Nanobody variants against Bacteroidales SecB

An aspartate in a loop of the target, the preprotein translocase subunit SecB from Bacteroidales, stands out at this site: the starting nanobody gathers its first binding loop, CDR1, around it. Nearby lie a run of strands and a helix. All structures and binding outcomes here are computational predictions from a model, and none is measured experimentally.

Target: MQEAAFKLDEYRFTKASLDFTLPSDAGLMLSFNPQGVFNQAQARYELTFDVMITCKETDALVVGVSCVASFSFENVHKLSDIPDYFYPNSIAILFPYIRAFVSTMSLQANIQPILLPTVNLIGLTDDLKNNTKVSD

Starting nanobody: EVQLVESGGGLVKPGGSLRLSCAASGFLLRTRVNFWFRQAPGKEREFVSAIGIFGITYYADSVKGRFTISRDNAKNSLYLQMNSLRAEDTAVYYCVTAIRTFEGRREYWGQGTLVTVSS

Predicted complex (target, then binder):
Amino acid sequence: MQEAAFKLDEYRFTKASLDFTLPSDAGLMLSFNPQGVFNQAQARYELTFDVMITCKETDALVVGVSCVASFSFENVHKLSDIPDYFYPNSIAILFPYIRAFVSTMSLQANIQPILLPTVNLIGLTDDLKNNTKVSD
Amino acid sequence: EVQLVESGGGLVKPGGSLRLSCAASGFLLRTRVNFWFRQAPGKEREFVSAIGIFGITYYADSVKGRFTISRDNAKNSLYLQMNSLRAEDTAVYYCVTAIRTFEGRREYWGQGTLVTVSS
């Protein structure tokens, strides 16, 4: 079966913010922002995946991380050639690294480790697809 | 109540500049993705620019190098500096913000500000 193929080339965390000064009983909200830039000439995709934990009452950022990942494709020459399975699979590839990074940072801060819960990836897939831009 | 109010639109000659502003209330822009979209008469809405939570910016190819998105967290305001304006930039410009949580995706749109580029 001949299909377009993709490969994770690298990832890194480029930004992180921790502020544990809030009371332990503060209400928290978990939110996500995947963004993509597809370089058409190189058949490469840069995914920027932001994950945030904010205080519900004040909207203050408690945890913020930005993960940037590069993917390369075979048999893809334009945005419409990107197979639909790339979007959920790219997020699924990155999310465990993000979960591990957040738990590691909180552990090293000598507080109870923050473990990101299992999330519904379907909505994130649509978000990433809709947030994908083309570059040259 | 969540509100986004755009301002700064107007009539400008080709080659001119305008700066659009968007004041947000009811939430903090810095914890959301913020966008500018535009809609020309008779056309579908199109993406112009975005700024992410950590300040990473994105642009449509048609505006790269001419438009600059920025956010002032202290004023809770989003800006679009538009330089070297062209007739095809004529549109209603919308300030948009979006957030994705476990409960779903929410988008908030302003009412828009008209930019007319004409001799």
């Amino acid at each position: 079966m001949q299909e377009a193929a993709f490969k994770l080339d690298e990832y890194r965390f480029t930004k992180a913010s921790l502020d544990f000064t809030l009371p332990s009983d503060a209400g928290l909200m978990l939110s996500f922002n995947p963004q993509g830039v597809f370089n058409q000439a190189q058949a490469r995709y840069e995914l920027t995946f932001d994950v945030m934990i904010t205080c519900k009452e004040t909207d203050a950022l408690v945890v913020g991380v930005s993960c940037v990942a590069s993917f390369s494709f075979e048999n893809v020459h334009k945005l419409s050639d990107i197979p639909d399975y790339f979007y959920p699979n790219s997020i699924a590839i990155l999310f465990p690294y993000i979960r591990a990074f957040v738990s590691t940072m909180s552990l090293q801060a000598n507080i109870q480790p923050i473990l990101l819960p299992t999330v519904n990836l379907i909505g994130l897939t649509d978000d990433l697809k809709n947030n994908t831009k083309v570059s040259d | 109540e969540v509100q986004l109010v755009e301002s700064g639109g107007g009539l400008v000659k080709p080659g001119g500049s305008l700066r659009l502003s968007c004041a947000a209330s009811g939430f903090l822009l810095r914890t959301r993705v913020n966008f500018w979209f535009r809609q020309a008469p008779g056309k579908e809405r199109e993406f112009v620019s975005a700024i992410g939570i950590f300040g990473i910016t994105y642009y449509a190819d048609s505006v790269k190098g001419r438009f600059t998105i920025s956010r002032d967290n202290a004023k809770n305001s989003l800006y679009l500096q538009m330089n070297s304006l062209r007739a095809e930039d004529t549109a209603v410009y919308y300030c948009v913000t979006a957030i994705r949580t476990f409960e779903g995706r929410r988008e908030y749109w302003g009412q828009g500000t008209l930019v007319t580029v004409s001799s």

Numbering runs sequentially along each chain, with no antibody scheme. Each round mutates the incumbent, meaning the best binder so far, and is judged against it.

Round 1 changes F to I at position 102, in CDR3, and the model finds the variant more likely to bind. The phenylalanine lies against target L30, P117 and V119, whereas isoleucine keeps V119 and meets target F32. A compact, branched hydrophobe may fit this greasy patch better. The mutation is kept.

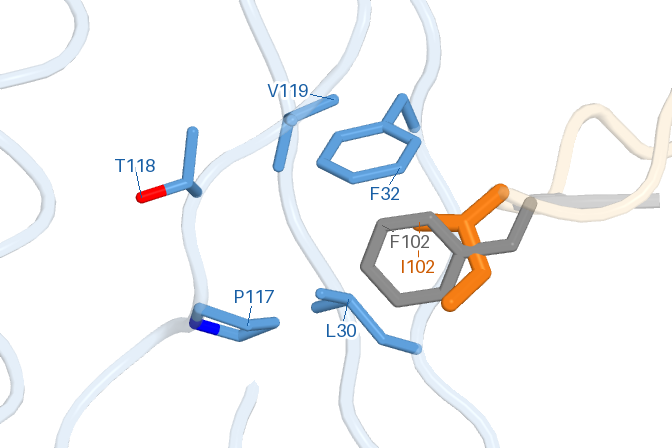
F to I at position 102, with the old side chain gray, the new one orange, and target L30, F32, P117, T118 and V119 blue. These views use one predicted model apiece and draw its polar contacts as dashes; the discussion ignores those that don't recur across predictions.

Round 2 tries Y to L at position 58, in CDR2. By the model, binding is far less likely. Tyrosine rests on target Q35 and V37, but with leucine no reliable complex emerges, so contacts cannot explain the drop. The incumbent stays.

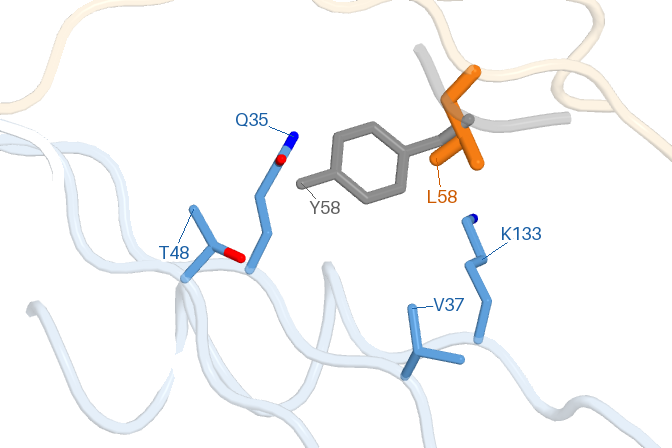
Y to L at position 58, near target Q35, V37, T48 and K133.

Round 3 pairs R to N at position 30, in CDR1, with I to R at position 99, in CDR3, and predicted binding becomes more likely. Binder R30 only grazes target L61, and asparagine finds no steady partner. Binder R99 preserves the isoleucine's contacts with target M29 and S31 and adds a salt bridge to the loop aspartate, D59. That bridge is a plausible cause, though neither mutation is tested alone. Both carry forward.

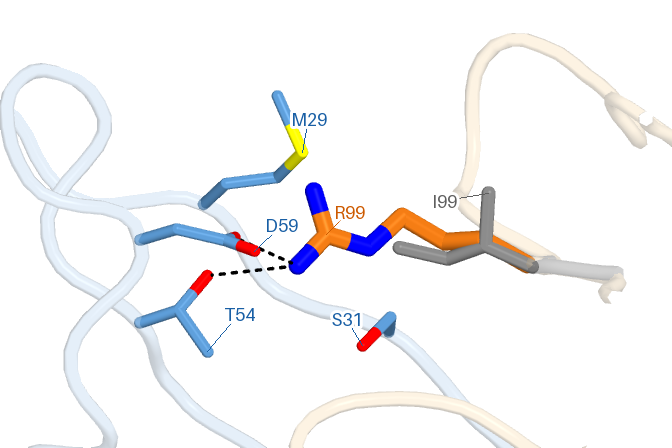
I to R at position 99, with target M29, S31, T54 and D59.

Round 4, R to Y at position 105 in CDR3, is less likely to bind, by the model. Arginine forms a salt bridge with D127 on the target helix, which neutral tyrosine hardly reaches. Neighbouring CDR3 contacts also shift, but the missing charge pair is the simplest explanation. Arginine is retained.

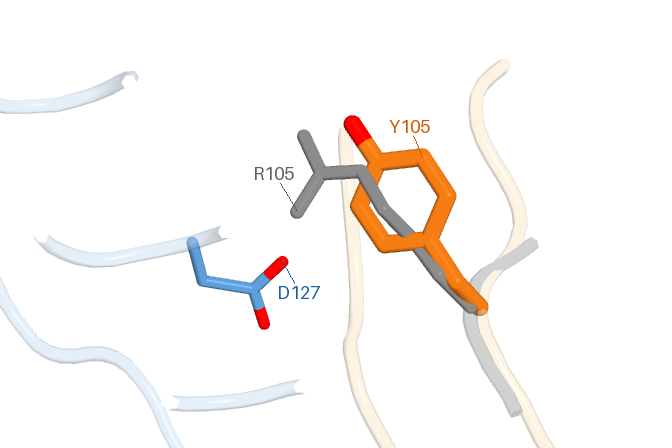
R to Y at position 105, beside target D127.

Round 5 changes R to F at position 100, also in CDR3, and the model rates binding far less likely. Phenylalanine keeps the backbone hydrogen bond to target F32 and still touches target G123 and L124. However, the salt bridge to target D127 goes, and binder residues 100 and 102 both stop nestling against F32. The ring apparently cannot replace the charge, and the incumbent stands.

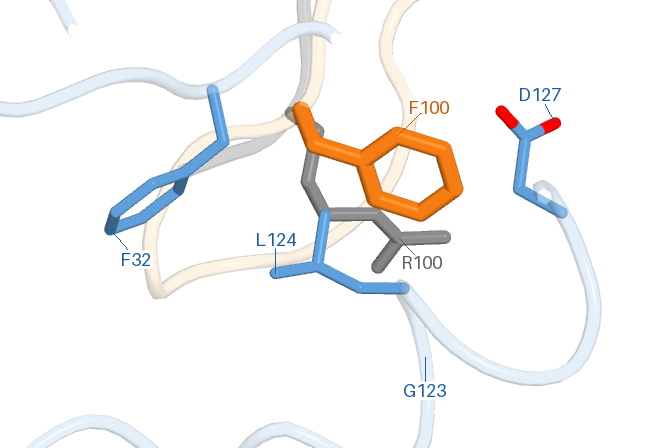
R to F at position 100, with target F32, G123, L124 and D127.

Round 6 combines V to N at position 33, in CDR1, with R to P at position 99. The pair is far less likely to bind in the model and is dropped. In the incumbent, valine touches target N33, while arginine lies along target M29 and S31 and pairs with D59. The variant cannot be placed with confidence. Proline removes a charge and constrains the backbone, but either mutation could be responsible.

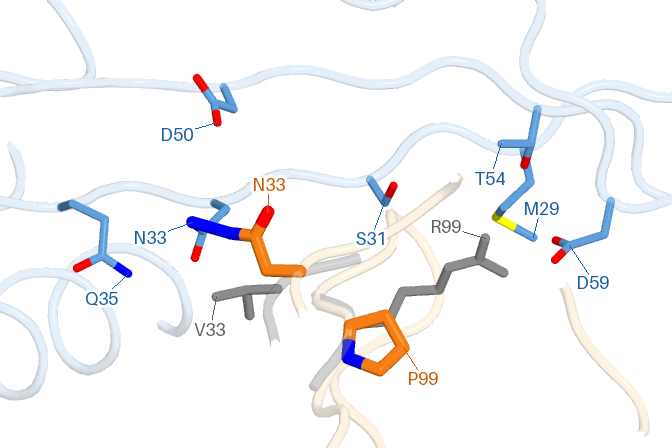
R to P at position 99 and V to N at position 33, among target residues including M29, S31, N33 and D59.

Round 7 makes T to M at position 31, in CDR1, together with Y to V at position 58. Modelled binding is far less likely, so neither is kept. Threonine touches target T54 and hydrogen bonds to D59, and tyrosine covers target Q35 and V37. The variant gives no trustworthy structure, so the blame cannot be divided.

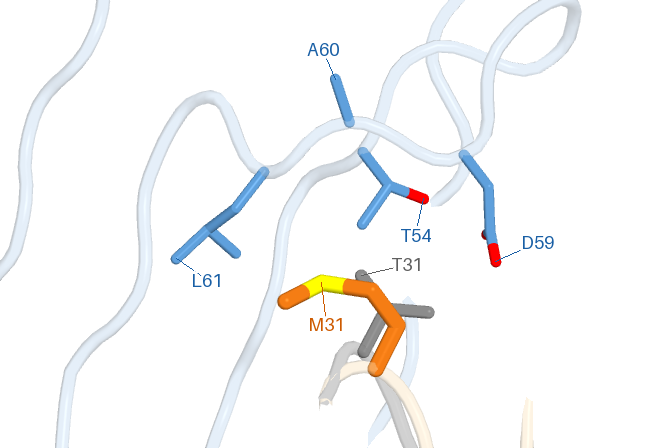
T to M at position 31, near target T54, D59, A60 and L61.

Round 8 takes T to I at position 101, in CDR3, leaving the design less likely to bind, by the model. Both side chains touch target M29 and S31, but with isoleucine, binder R100 and I102 lose their close fit against target F32. The extra branched bulk may disturb its neighbours. Threonine stays.

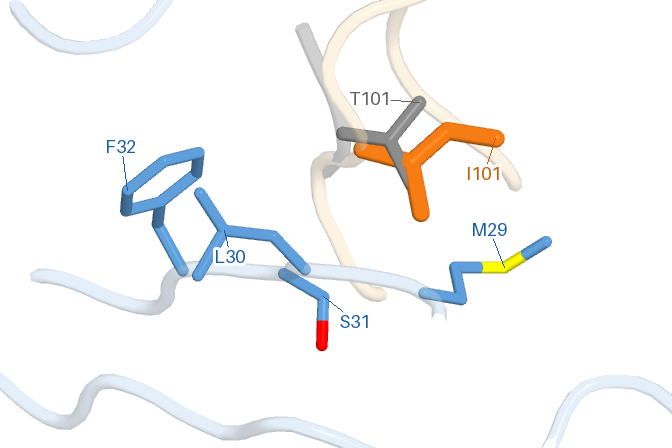
T to I at position 101, with target M29, L30, S31 and F32.

Round 9 joins L to T at position 28, in CDR1, with R to Y at position 100, and the model considers binding less likely. Threonine keeps the backbone hydrogen bond to target D59 but loses leucine's packing there. Tyrosine holds on to target F32, reaches P34 and hydrogen bonds to N131, but leaves G123 and L124 and touches D127 without a salt bridge. Losses at either position could matter, and both mutations are discarded.

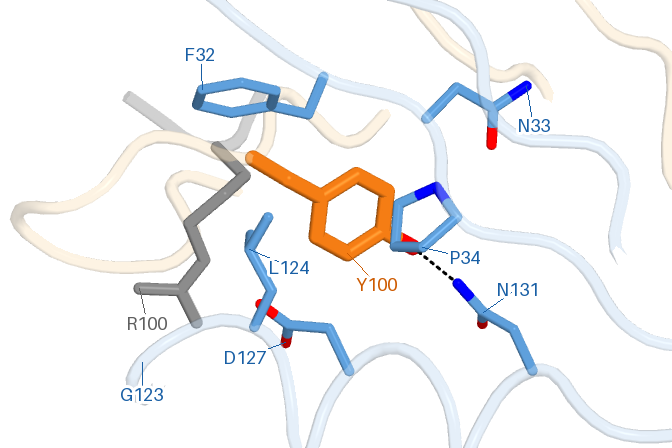
R to Y at position 100, among target residues including F32, P34, D127 and N131.

Round 10 tries T to M at position 101, and the variant is about as likely to bind as the incumbent, by the model. Methionine keeps target M29 and gives up S31, while binder I102 picks up target L30. Perhaps a flexible chain is easier to accommodate here than isoleucine. The incumbent is unchanged.

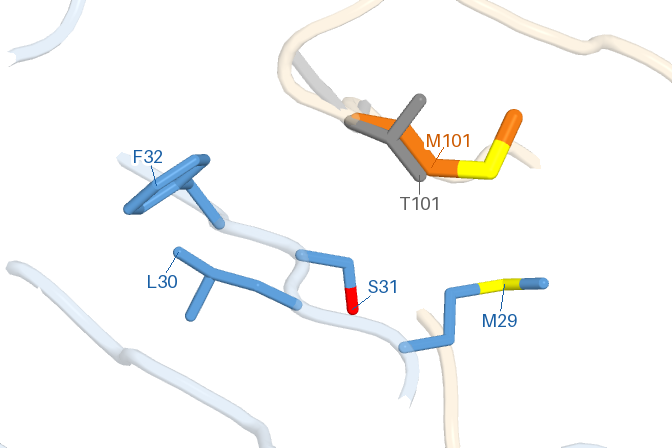
T to M at position 101, alongside target M29, L30, S31 and F32.

Round 11 changes Y to D at position 58, and the result is more likely to bind, by the model. Tyrosine's contacts with target Q35 and V37 give way to a salt bridge with target K133. Elsewhere, binder T31 gains target L61, framework F47 of the binder leaves K133, and binder R100 loses some packing. Given the leucine result, the benefit probably comes from complementary charge more than from smaller size. This variant becomes the incumbent.

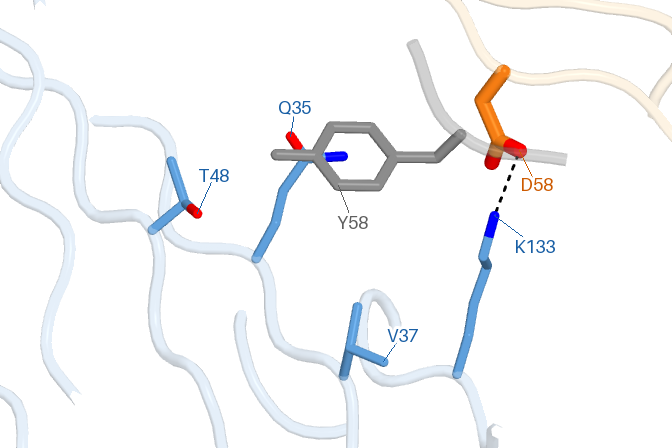
Y to D at position 58, with target Q35, V37, T48 and K133.

Round 12, T to W at position 31, is predicted to be far less likely to bind. Threonine sits against target T54 and L61 and hydrogen bonds to D59. Tryptophan keeps L61 and spreads over target S17, M52, G64 and V65, but loses that bond, and binder V33 comes off target N33. The large ring seems to shift the binder at the expense of a specific polar contact. It is not kept.

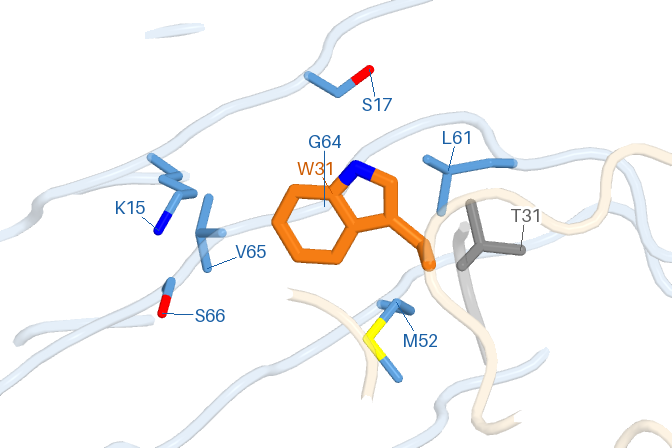
T to W at position 31, with the old binder overlaid on the new pose, near target residues including S17, M52, L61, G64 and V65.

Round 13 makes F to H at position 54, in CDR2, and binding becomes far less likely, by the model. Phenylalanine lies across target K15, A16, D50, G64, V65 and S66. Histidine contacts only K15 and D50, hydrogen bonding to them, and binder L28 loses its hold on target D59. The new bonds apparently do not repay the loss of broad nonpolar coverage, and phenylalanine stays.

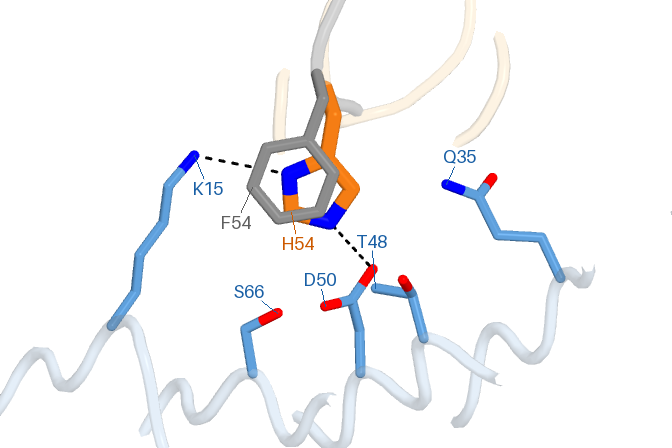
F to H at position 54, with the old binder overlaid on the new pose, near target K15, Q35, T48, D50 and S66.

Round 14 applies R to F at position 100 to the incumbent that now carries D58. The model again finds it far less likely to bind. The backbone bond to target F32 survives and the ring lies against the helix, but the salt bridge to target D127 and the hydrogen bond to the G123 backbone vanish. This strengthens the inference that the helix prefers arginine's charged tip. The mutation is dropped.

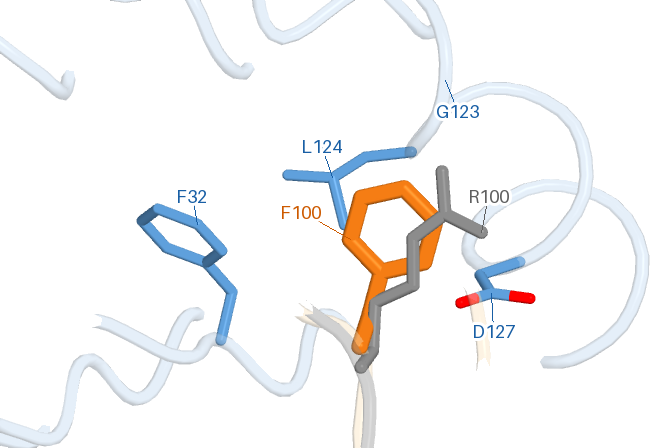
R to F at position 100, shown with target F32, G123, L124 and D127.

Round 15 changes R to Y at position 32, in CDR1, and the computed chance of binding is far lower. Arginine forms a salt bridge with target D59, which tyrosine merely brushes. New CDR3 contacts with target M29 and L30 do not seem to compensate, and the incumbent holds.

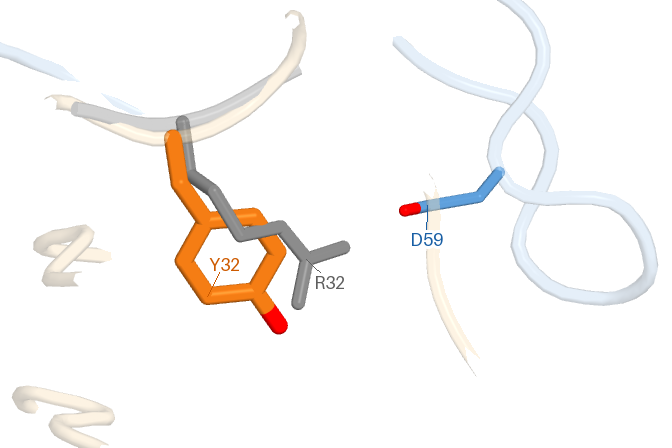
R to Y at position 32, beside target D59.

The best design of the series is the one from round 11, which the model rates far more likely to bind than the start, with a confidently predicted interface. It carries R to N at position 30, Y to D at position 58, I to R at position 99 and F to I at position 102.

Final nanobody: EVQLVESGGGLVKPGGSLRLSCAASGFLLNTRVNFWFRQAPGKEREFVSAIGIFGITDYADSVKGRFTISRDNAKNSLYLQMNSLRAEDTAVYYCVTARRTIEGRREYWGQGTLVTVSS

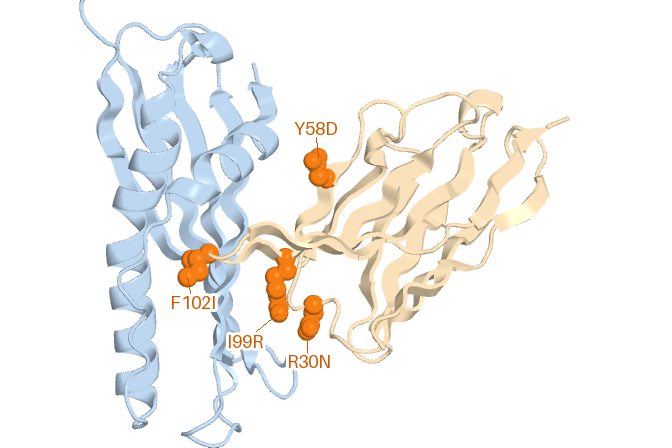
The whole final complex, with the target pale blue, the binder pale orange and the side chains that differ from the start as orange spheres.

Against this target, the predictions favor matched charges. Target D59 is best served by binder arginines at 32 and 99 and a small hydrogen-bonding threonine at 31, although position 99 is only changed alongside other mutations. Target D127 calls for arginine at binder position 100. Arginine also beats tyrosine at 105, though that bridge is not among the final design's contacts. Target K133 favors aspartate at binder position 58.

Around those charges, the model prefers fitted nonpolar groups on the binder: phenylalanine at 54 across the strands and isoleucine at 102, with threonine or methionine acceptable at 101. It disfavors aromatic rings in place of the arginines at 32, 100 and 105, along with tryptophan at 31, histidine at 54, leucine at 58 and isoleucine at 101. In these predictions, touching more of the target does not make up for losing a well-placed salt bridge or hydrogen bond.